The target is an ArsC/Spx/MgsR family protein from an unclassified Enterococcus.

Target sequence: MLTVYSSQNCTSSIKTKRWLEKNNVDFIEKSIAPQSMKSKDIKLLLRMIEDGPSELLNIYYKNIYCEFINHLNINELKFFLNDKPYVIQTPILVDEFRIVTGYNEFELLRFLPKRIERFDLASI

Starting antibody Fv, numbered sequentially along each chain, with H: marking heavy-chain residues, L: light-chain residues and no prefix the target's: VH: EVQLVESGGGLVQPGGSLRLSCAASEFNISSYLMSWVRQAPGKGLEWVSVIFYFDLSSYADSVKGRFTISRDSSKNTLYLQMNSLRAEDTAVYYCARDQYPVGFDYWGQGTLVTVSS VL: DIQMTQPPSPLFASVGDRVTITCRASQSIDDLLAWYQQKPGKAPKLLIYKASTLQSGVPSRFSGSGSETEFTLTISSLQPDDFATYYCQQSYALPFTFGQGTKVEIK

Here is the predicted structure of the unmutated complex.
Amino acid sequence: MLTVYSSQNCTSSIKTKRWLEKNNVDFIEKSIAPQSMKSKDIKLLLRMIEDGPSELLNIYYKNIYCEFINHLNINELKFFLNDKPYVIQTPILVDEFRIVTGYNEFELLRFLPKRIERFDLASI
Amino acid sequence: EVQLVESGGGLVQPGGSLRLSCAASEFNISSYLMSWVRQAPGKGLEWVSVIFYFDLSSYADSVKGRFTISRDSSKNTLYLQMNSLRAEDTAVYYCARDQYPVGFDYWGQGTLVTVSS
Amino acid sequence: DIQMTQPPSPLFASVGDRVTITCRASQSIDDLLAWYQQKPGKAPKLLIYKASTLQSGVPSRFSGSGSETEFTLTISSLQPDDFATYYCQQSYALPFTFGQGTKVEIK
Repeated sequence: MLTVYSSQNCTSSIKTKRWLEKNNVDFIEKSIAPQSMKSKDIKLLLRMIEDGPSELLNIYYKNIYCEFINHLNINELKFFLNDKPYVIQTPILVDEFRIVTGYNEFELLRFLPKRIERFDLASI
Repeated sequence: EVQLVESGGGLVQPGGSLRLSCAASEFNISSYLMSWVRQAPGKGLEWVSVIFYFDLSSYADSVKGRFTISRDSSKNTLYLQMNSLRAEDTAVYYCARDQYPVGFDYWGQGTLVTVSS
Repeated sequence: DIQMTQPPSPLFASVGDRVTITCRASQSIDDLLAWYQQKPGKAPKLLIYKASTLQSGVPSRFSGSGSETEFTLTISSLQPDDFATYYCQQSYALPFTFGQGTKVEIK
């Protein structure tokens, strides 16, 4: 099930939700706001990112905070992101297979249902 | 109003040590990036060090390994421990609050460090 | 390290002049540039951040423009209080770096 982490008044979050709705992609929305992120949210995002928590930062904060945020333990990271949620690049789209940050039409195609052809069904 | 007051400057011989203090009021220093910025007499501004949330730090190459930035949240005070001082460390040292990405919005009035035989 | 270059100092001007101070970065810094004013014996004072945003309490005769590598501070009508040294500073990457400063002096 696709989860979309979004923030209020974020143009990219709005565009992303509109794109998903237009393409009939079901999703659960979770809000990013002060103190909104639970330990399970942090653990999920950390499982899905490849190069550390700095992947979650928006462009204004990435160059300064990259080294800092990548050295935080999980409790410190949860505290930091909940205290300063505005540093997070929204939207964040995550399912069991992948994570995407920001509005990116190319990456959004990966959330479309795959077509099943008759030969594929026969070979199960 | 927000205030930053530096202290601990003075005359020291090369190879000596000093500890600078910066007392902050009207804000919690643990909630901001805090930096030291120095200015040699008649020269421009040079960033020295920053302390991040959770006391992680970064340093200019010219001071790395000799200077240590720290803070005491219970005293709302920023420190710069300066070891192995050199003549080129002679400067007025400012502490500054960083409201990134705004920049250094509040500065102290500075404390003079003179490294001379 | 990102080098910040300000053209020659001092810059001579008279009260009422339009004064333009330039700053060049050795690489793109987006809009992450601040301008400071410093008077002798005083700490620097933030004037402009994010290239063009005026800090609260700063007179509207000050303005900033530019992006990427080329930035300008403009004083639309120089006042006696504006004779000072002006520094640009990038906040794009550590180490933070300043230009050498441009001193505005009376003609």

Every structure and every change in binding here is a computer prediction, not a laboratory measurement.

## Design 1

We begin with H:Leu33 to Glu, H:Phe52 to Leu, H:Leu56 to Ile and L:Ser91 to Asp. Basically, these substitutions push predicted binding downward.

In the starting design, H:Leu33, H:Phe52 and H:Leu56 together cover Ile64, Tyr65 and Phe68, a helical patch of the target, while L:Ser91 grazes Ile64. The variant has no reliable pose, so we can only suspect that two new acids and a lost ring suit this greasy surface poorly. We keep the starting design.

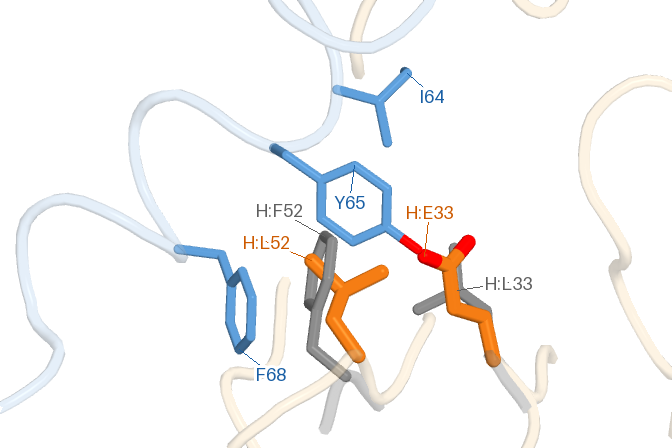
H:Phe52 to Leu and H:Leu33 to Glu, laid onto the earlier pose near Ile64, Tyr65 and Phe68, with old side chains gray, new ones orange and target residues blue. In every panel, a dashed line is a polar contact in that particular model; some don't hold up in repeat predictions, and the text doesn't count them.

## Design 2

Here's the takeaway for H:Tyr100 to His with L:Ala93 to Ser: predicted binding improves greatly.

In CDR-H3, the tyrosine hydrogen-bonds to the backbone of Tyr60 and rests against Tyr60, Tyr61 and Ile64. Histidine keeps that bond but packs only against Tyr61. Position L:93 goes from brushing Ile64 to brushing Asn63 as well. A smaller ring may fit this target loop more comfortably, though the contacts don't explain so large a gain. Both substitutions carry forward.

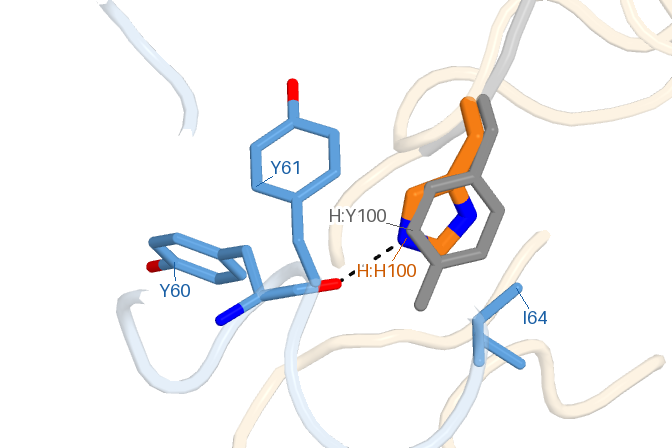
H:Tyr100 to His beside Tyr60, Tyr61 and Ile64.

## Design 3

If H:Tyr53 to Leu and L:Asp31 to Phe are engineered into this binder, the target is expected to find it a looser partner.

In CDR-H2, leucine keeps the tyrosine's contacts with Phe68 and Phe80 and trades Lys84 for Phe79. In CDR-L1, phenylalanine gives up the aspartate's hydrogen bond and packing with Tyr60, and L:Lys50 lets go of that ring too. The weakened hold on Tyr60 may be part of the cost. Design 2 remains the best design so far.

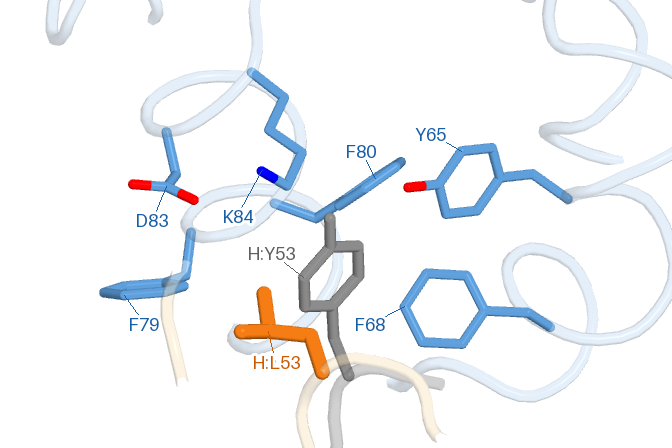
H:Tyr53 to Leu near Phe68, Phe79, Phe80 and Lys84.

## Design 4

With H:Leu56 to Arg and L:Tyr92 to Trp, the modelled affinity for the target rises.

Notice how arginine uses its whole length. It lies against Phe68, as leucine does, and adds a salt bridge to Glu76 and a hydrogen bond to the backbone of His71. In CDR-L3, tryptophan gives up the tyrosine's hydrogen bond to Asn63, but its broader ring touches both Asn63 and Ile59. Either could be helping, and we keep both.

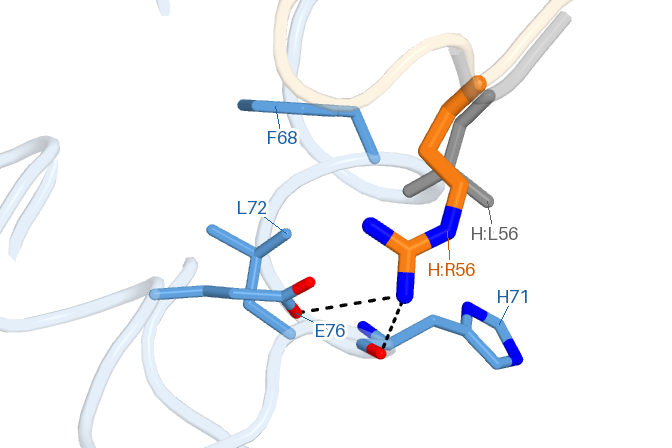
H:Leu56 to Arg with Phe68, His71, Leu72 and Glu76.

## Design 5

Next come H:Tyr53 to Glu, L:Asp30 to Asn, L:Thr53 to Asn and L:Ser93 to Arg. Basically, this set pushes computed binding upward.

Glutamate retains the tyrosine's packing with Phe68, Phe80 and Lys84, while adding a salt bridge to Lys84 and a hydrogen bond and packing with Tyr65. L:Arg93 turns a glancing contact with Asn63 into a hydrogen bond. Nearby, L:Trp92 bonds to Asn63 through the backbone, and H:His100 settles against Ile64.

Position L:30 still only skims Ile59 and Tyr60, and L:53 stays clear of the target. The new polar contacts plausibly help, but we can't divide the credit. All four join the best design so far.

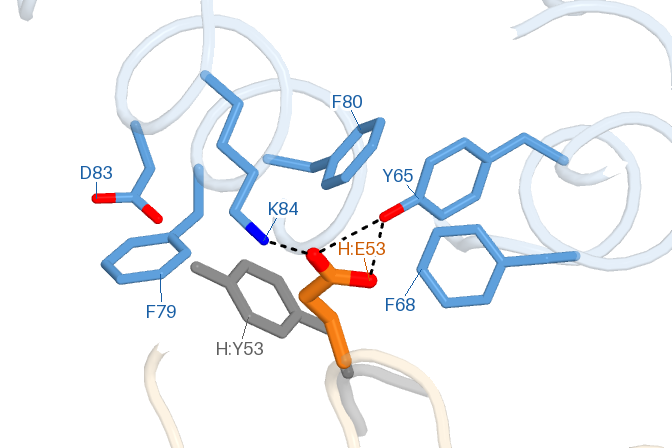
H:Tyr53 to Glu among Tyr65, Phe68, Phe80 and Lys84.

## Design 6

Here's the takeaway for H:Pro101 to Tyr with L:Asp31 to Tyr: predicted binding deteriorates sharply.

The proline only grazes Tyr60 and Tyr61, and its replacement does pack against Tyr61. But neighbouring H:His100 loses its bond to the Tyr60 backbone and its contact with Ile64, while L:Tyr31 drops the aspartate's hold on Tyr60. Extra bulk may be disturbing the fit around this loop. We stay with design 5.

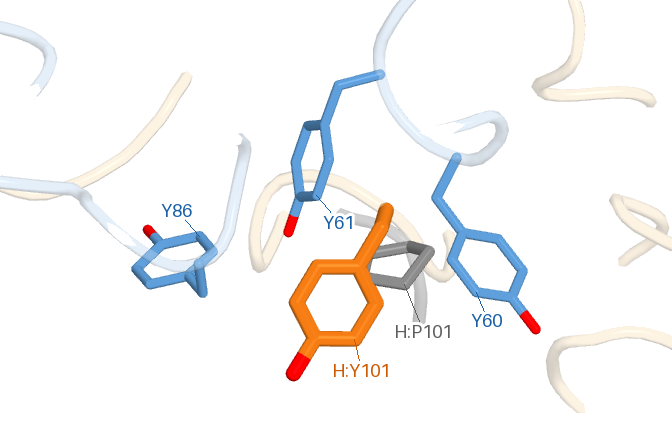
H:Pro101 to Tyr near Tyr60, Tyr61 and Tyr86.

## Design 7

If H:Leu33 to Ile, H:Glu53 to Thr, L:Arg93 to Gln and L:Leu94 to Ile go into this binder, the target should, by prediction, find it a looser partner.

H:Ile33 draws back from Tyr65. The short threonine hydrogen-bonds to Lys84, but loses the salt bridge and all three aromatic neighbours. Glutamine drops the bond to Asn63, and L:Ile94 loses a faint touch on Ile64. These losses seem to outweigh new packing by H:Pro101 and L:Trp92, and we keep none of the substitutions.

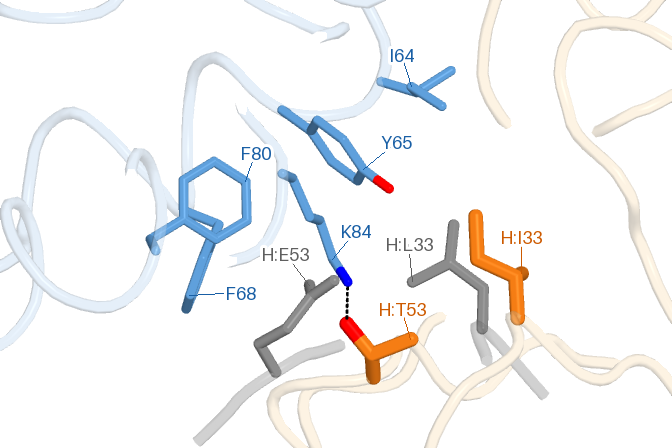
H:Glu53 to Thr and H:Leu33 to Ile near Tyr65, Phe68, Phe80 and Lys84.

## Design 8

With H:Leu33 to Ile, H:Arg56 to Leu, H:His100 to Gln and L:Phe96 to Val, the computed affinity falls steeply.

Glutamine reproduces the histidine's contacts, and this time isoleucine stays against Tyr65. The visible losses lie elsewhere: leucine cannot pair with Glu76, and valine hardly reaches Ile64, which the phenylalanine covers. H:Glu53's packing with Tyr65 and L:Trp92's backbone bond also go. Several losses probably add up, and design 5 stands.

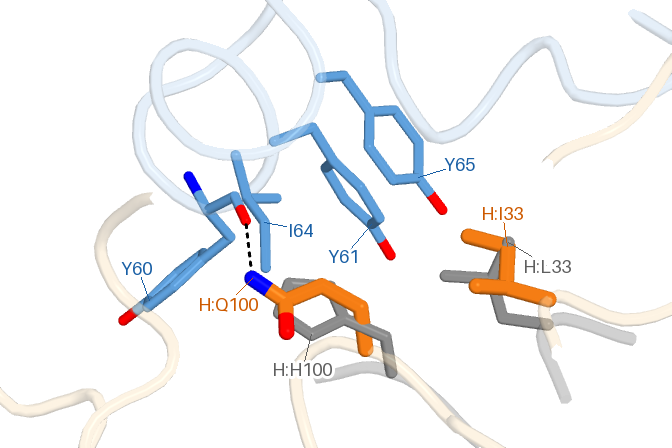
H:His100 to Gln and H:Leu33 to Ile beside Tyr60, Tyr61, Ile64 and Tyr65.

## Design 9

Basically, H:Glu53 to Pro with L:Arg93 to Ala leaves predicted binding about where it is.

Proline keeps the packing with Phe68 and Phe80 but gives up Tyr65 and Lys84, and alanine loses the bond to Asn63. Meanwhile, H:Ser31 picks up a backbone hydrogen bond with Lys84, which may partly compensate. So the polar contacts of these two side chains appear dispensable, at least in this combination. With no gain, we keep design 5.

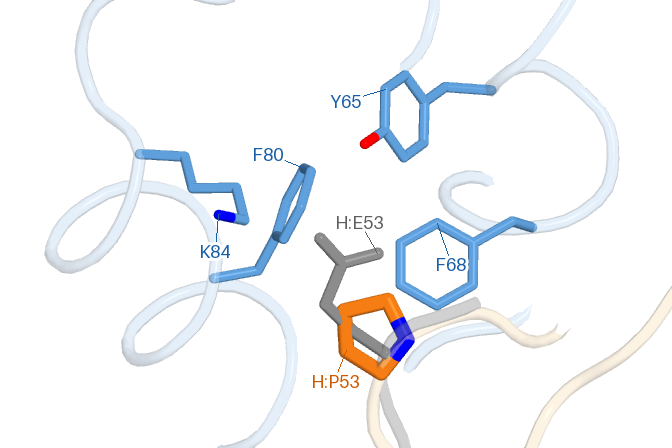
H:Glu53 to Pro near Tyr65, Phe68, Phe80 and Lys84.

## Design 10

Here's the takeaway for H:Phe54 to Gly with L:Asn30 to Gln: modelled binding deteriorates.

The phenylalanine nestles among Phe68, Leu72, Glu76 and Phe79, whereas glycine just skims Phe68. Its neighbours suffer too: H:Glu53 leaves Phe68 and Phe80, and H:Arg56 loses its salt bridge. Position L:30 makes only slight contact either way, so the missing ring is the likelier cause. Neither substitution stays.

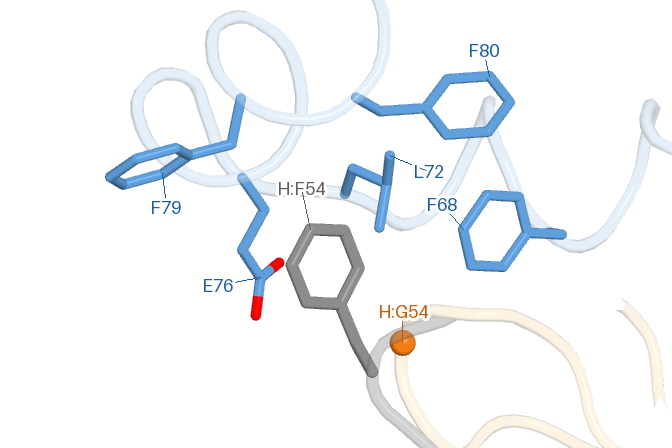
H:Phe54 to Gly amid Phe68, Leu72, Glu76 and Phe79.

## Design 11

If we engineer in H:Phe52 to Glu, H:Phe54 to Met, H:His100 to Leu and L:Trp92 to Phe, the target is predicted to find this a much looser partner.

This removes both CDR-H2 rings from Phe68, the hydrogen-bonding side chain from beside Tyr60, and the tryptophan from Ile59. No trustworthy pose emerges, so we can't say which matters most, though an acid against Tyr65 and Phe68 is a reasonable suspect. Design 5 remains the best design so far.

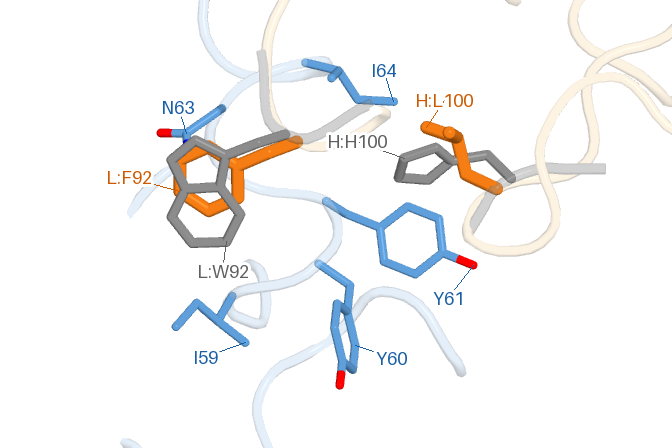
H:His100 to Leu and L:Trp92 to Phe, laid onto the earlier pose near Ile59, Tyr60, Tyr61, Asn63 and Ile64.

## Design 12

With H:Glu53 to Phe, H:Phe54 to Val, H:Pro101 to Phe and L:Arg93 to Met, the expected affinity falls a long way.

Again the pose is too uncertain to read. We give up the side chains that bond to Lys84 and Asn63, shrink the one beside Leu72 and Phe79, and add a ring near Tyr61. The changes at H:54 and H:101 echo designs 10 and 6, which makes them suspects. We set this variant aside.

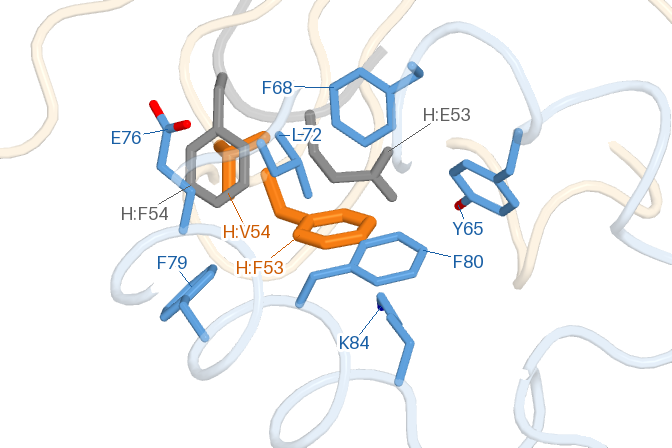
H:Glu53 to Phe and H:Phe54 to Val near Tyr65, Phe68, Leu72, Phe79 and Lys84.

## Design 13

Basically, H:Ser31 to Asn with L:Asp31 to Asn pushes computed binding neither up nor down.

Position H:31 brushes Lys84 before and after. L:Asn31 loses the hydrogen bond to Tyr60 and only grazes it, and L:Arg93 loses its bond to Asn63. That suggests neither bond is essential, and that a polar side chain of aspartate's size is enough at L:31. We keep design 5.

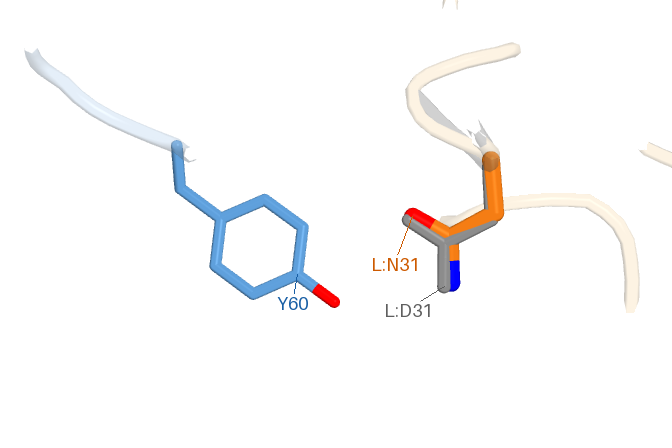
L:Asp31 to Asn beside Tyr60.

## Design 14

Here's the takeaway for H:Arg56 to Ser with L:Asp31 to Gly: binding is predicted to deteriorate.

Serine still touches Phe68 but cannot bridge to Glu76, and glycine leaves Tyr60 altogether. L:Arg93's bond to Asn63 also disappears. A few contacts form elsewhere, but apparently too few to make up for trimming two side chains. We carry neither forward.

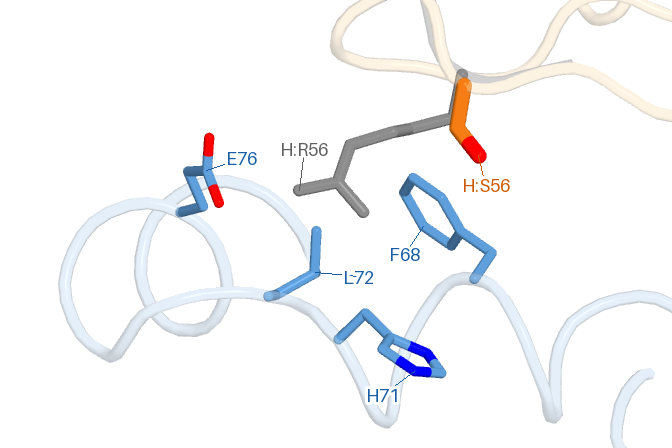
H:Arg56 to Ser near Phe68, His71 and Glu76.

## Design 15

If H:Glu53 to Tyr and H:Arg56 to Tyr are built into this binder, the target is expected to find it an essentially unchanged partner.

Both salt bridges go. Yet H:Tyr53 packs against the same four residues as the glutamate, and H:Tyr56 spreads across Glu67, Phe68 and His71. Broad aromatic contact can apparently stand in for charge pairing here. Design 5 keeps its place.

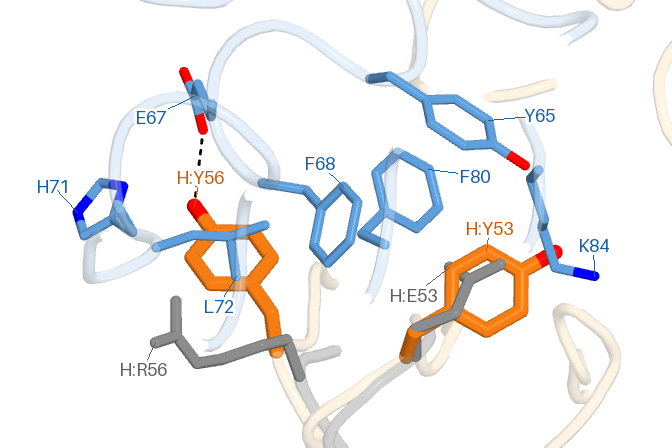
H:Glu53 to Tyr and H:Arg56 to Tyr near Tyr65, Glu67, Phe68, His71, Phe80 and Lys84.

## Design 16

With H:Phe52 to Arg and L:Leu32 to Ile, the modelled affinity falls sharply.

Arginine keeps Phe68 and hydrogen-bonds to the backbone of Ile64, but loses Tyr65, as does H:Leu33. Isoleucine packs against Tyr60 just as leucine does, although neighbouring L:Asp31 comes away. One new bond probably cannot repay placing a charge on this hydrophobic patch. Neither substitution is kept.

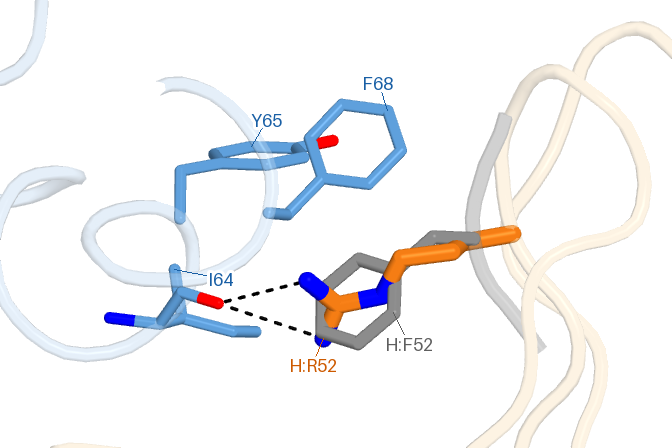
H:Phe52 to Arg beside Ile64, Tyr65 and Phe68.

## What the target wants

Design 5 is the best overall, with a confidently modelled interface and predicted binding far better than the start. Relative to the start, it carries H:Tyr53 to Glu, H:Leu56 to Arg, H:Tyr100 to His, L:Asp30 to Asn, L:Thr53 to Asn, L:Tyr92 to Trp and L:Ala93 to Arg.

Final sequence: VH: EVQLVESGGGLVQPGGSLRLSCAASEFNISSYLMSWVRQAPGKGLEWVSVIFEFDRSSYADSVKGRFTISRDSSKNTLYLQMNSLRAEDTAVYYCARDQHPVGFDYWGQGTLVTVSS VL: DIQMTQPPSPLFASVGDRVTITCRASQSINDLLAWYQQKPGKAPKLLIYKASNLQSGVPSRFSGSGSETEFTLTISSLQPDDFATYYCQQSWRLPFTFGQGTKVEIK

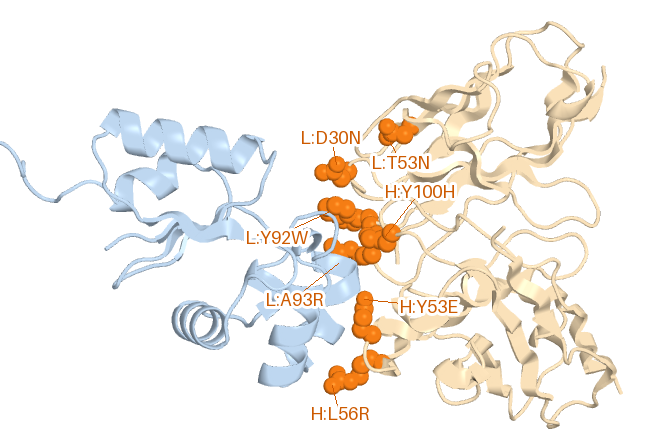
The whole final complex, with the target pale blue, the binder pale orange and side chains that differ from the start as orange spheres.

Since every design changes several residues, our conclusions about single positions are inferences. The predictions favor hydrophobic cover for the target's helices: phenylalanines at H:52 and H:54 around Tyr65, Phe68 and Phe79, leucine at H:33 against Tyr65, and phenylalanine at L:96 against Ile64. Beside those, they favor long side chains at H:56, either arginine reaching Glu76 or tyrosine lying flat. H:53 is more permissive, with glutamate, tyrosine and proline all workable in the right company.

Around the loop bearing Tyr60, they favor histidine at H:100, the compact proline at H:101, aspartate or asparagine at L:31, and tryptophan at L:92 against Ile59. The arginine at L:93 bonds to Asn63 but seems replaceable.

What the predictions disfavor is charge at H:52, loss of the ring at H:52 or H:54, bulky rings at H:101 or L:31, and trimming side chains until they no longer reach the target.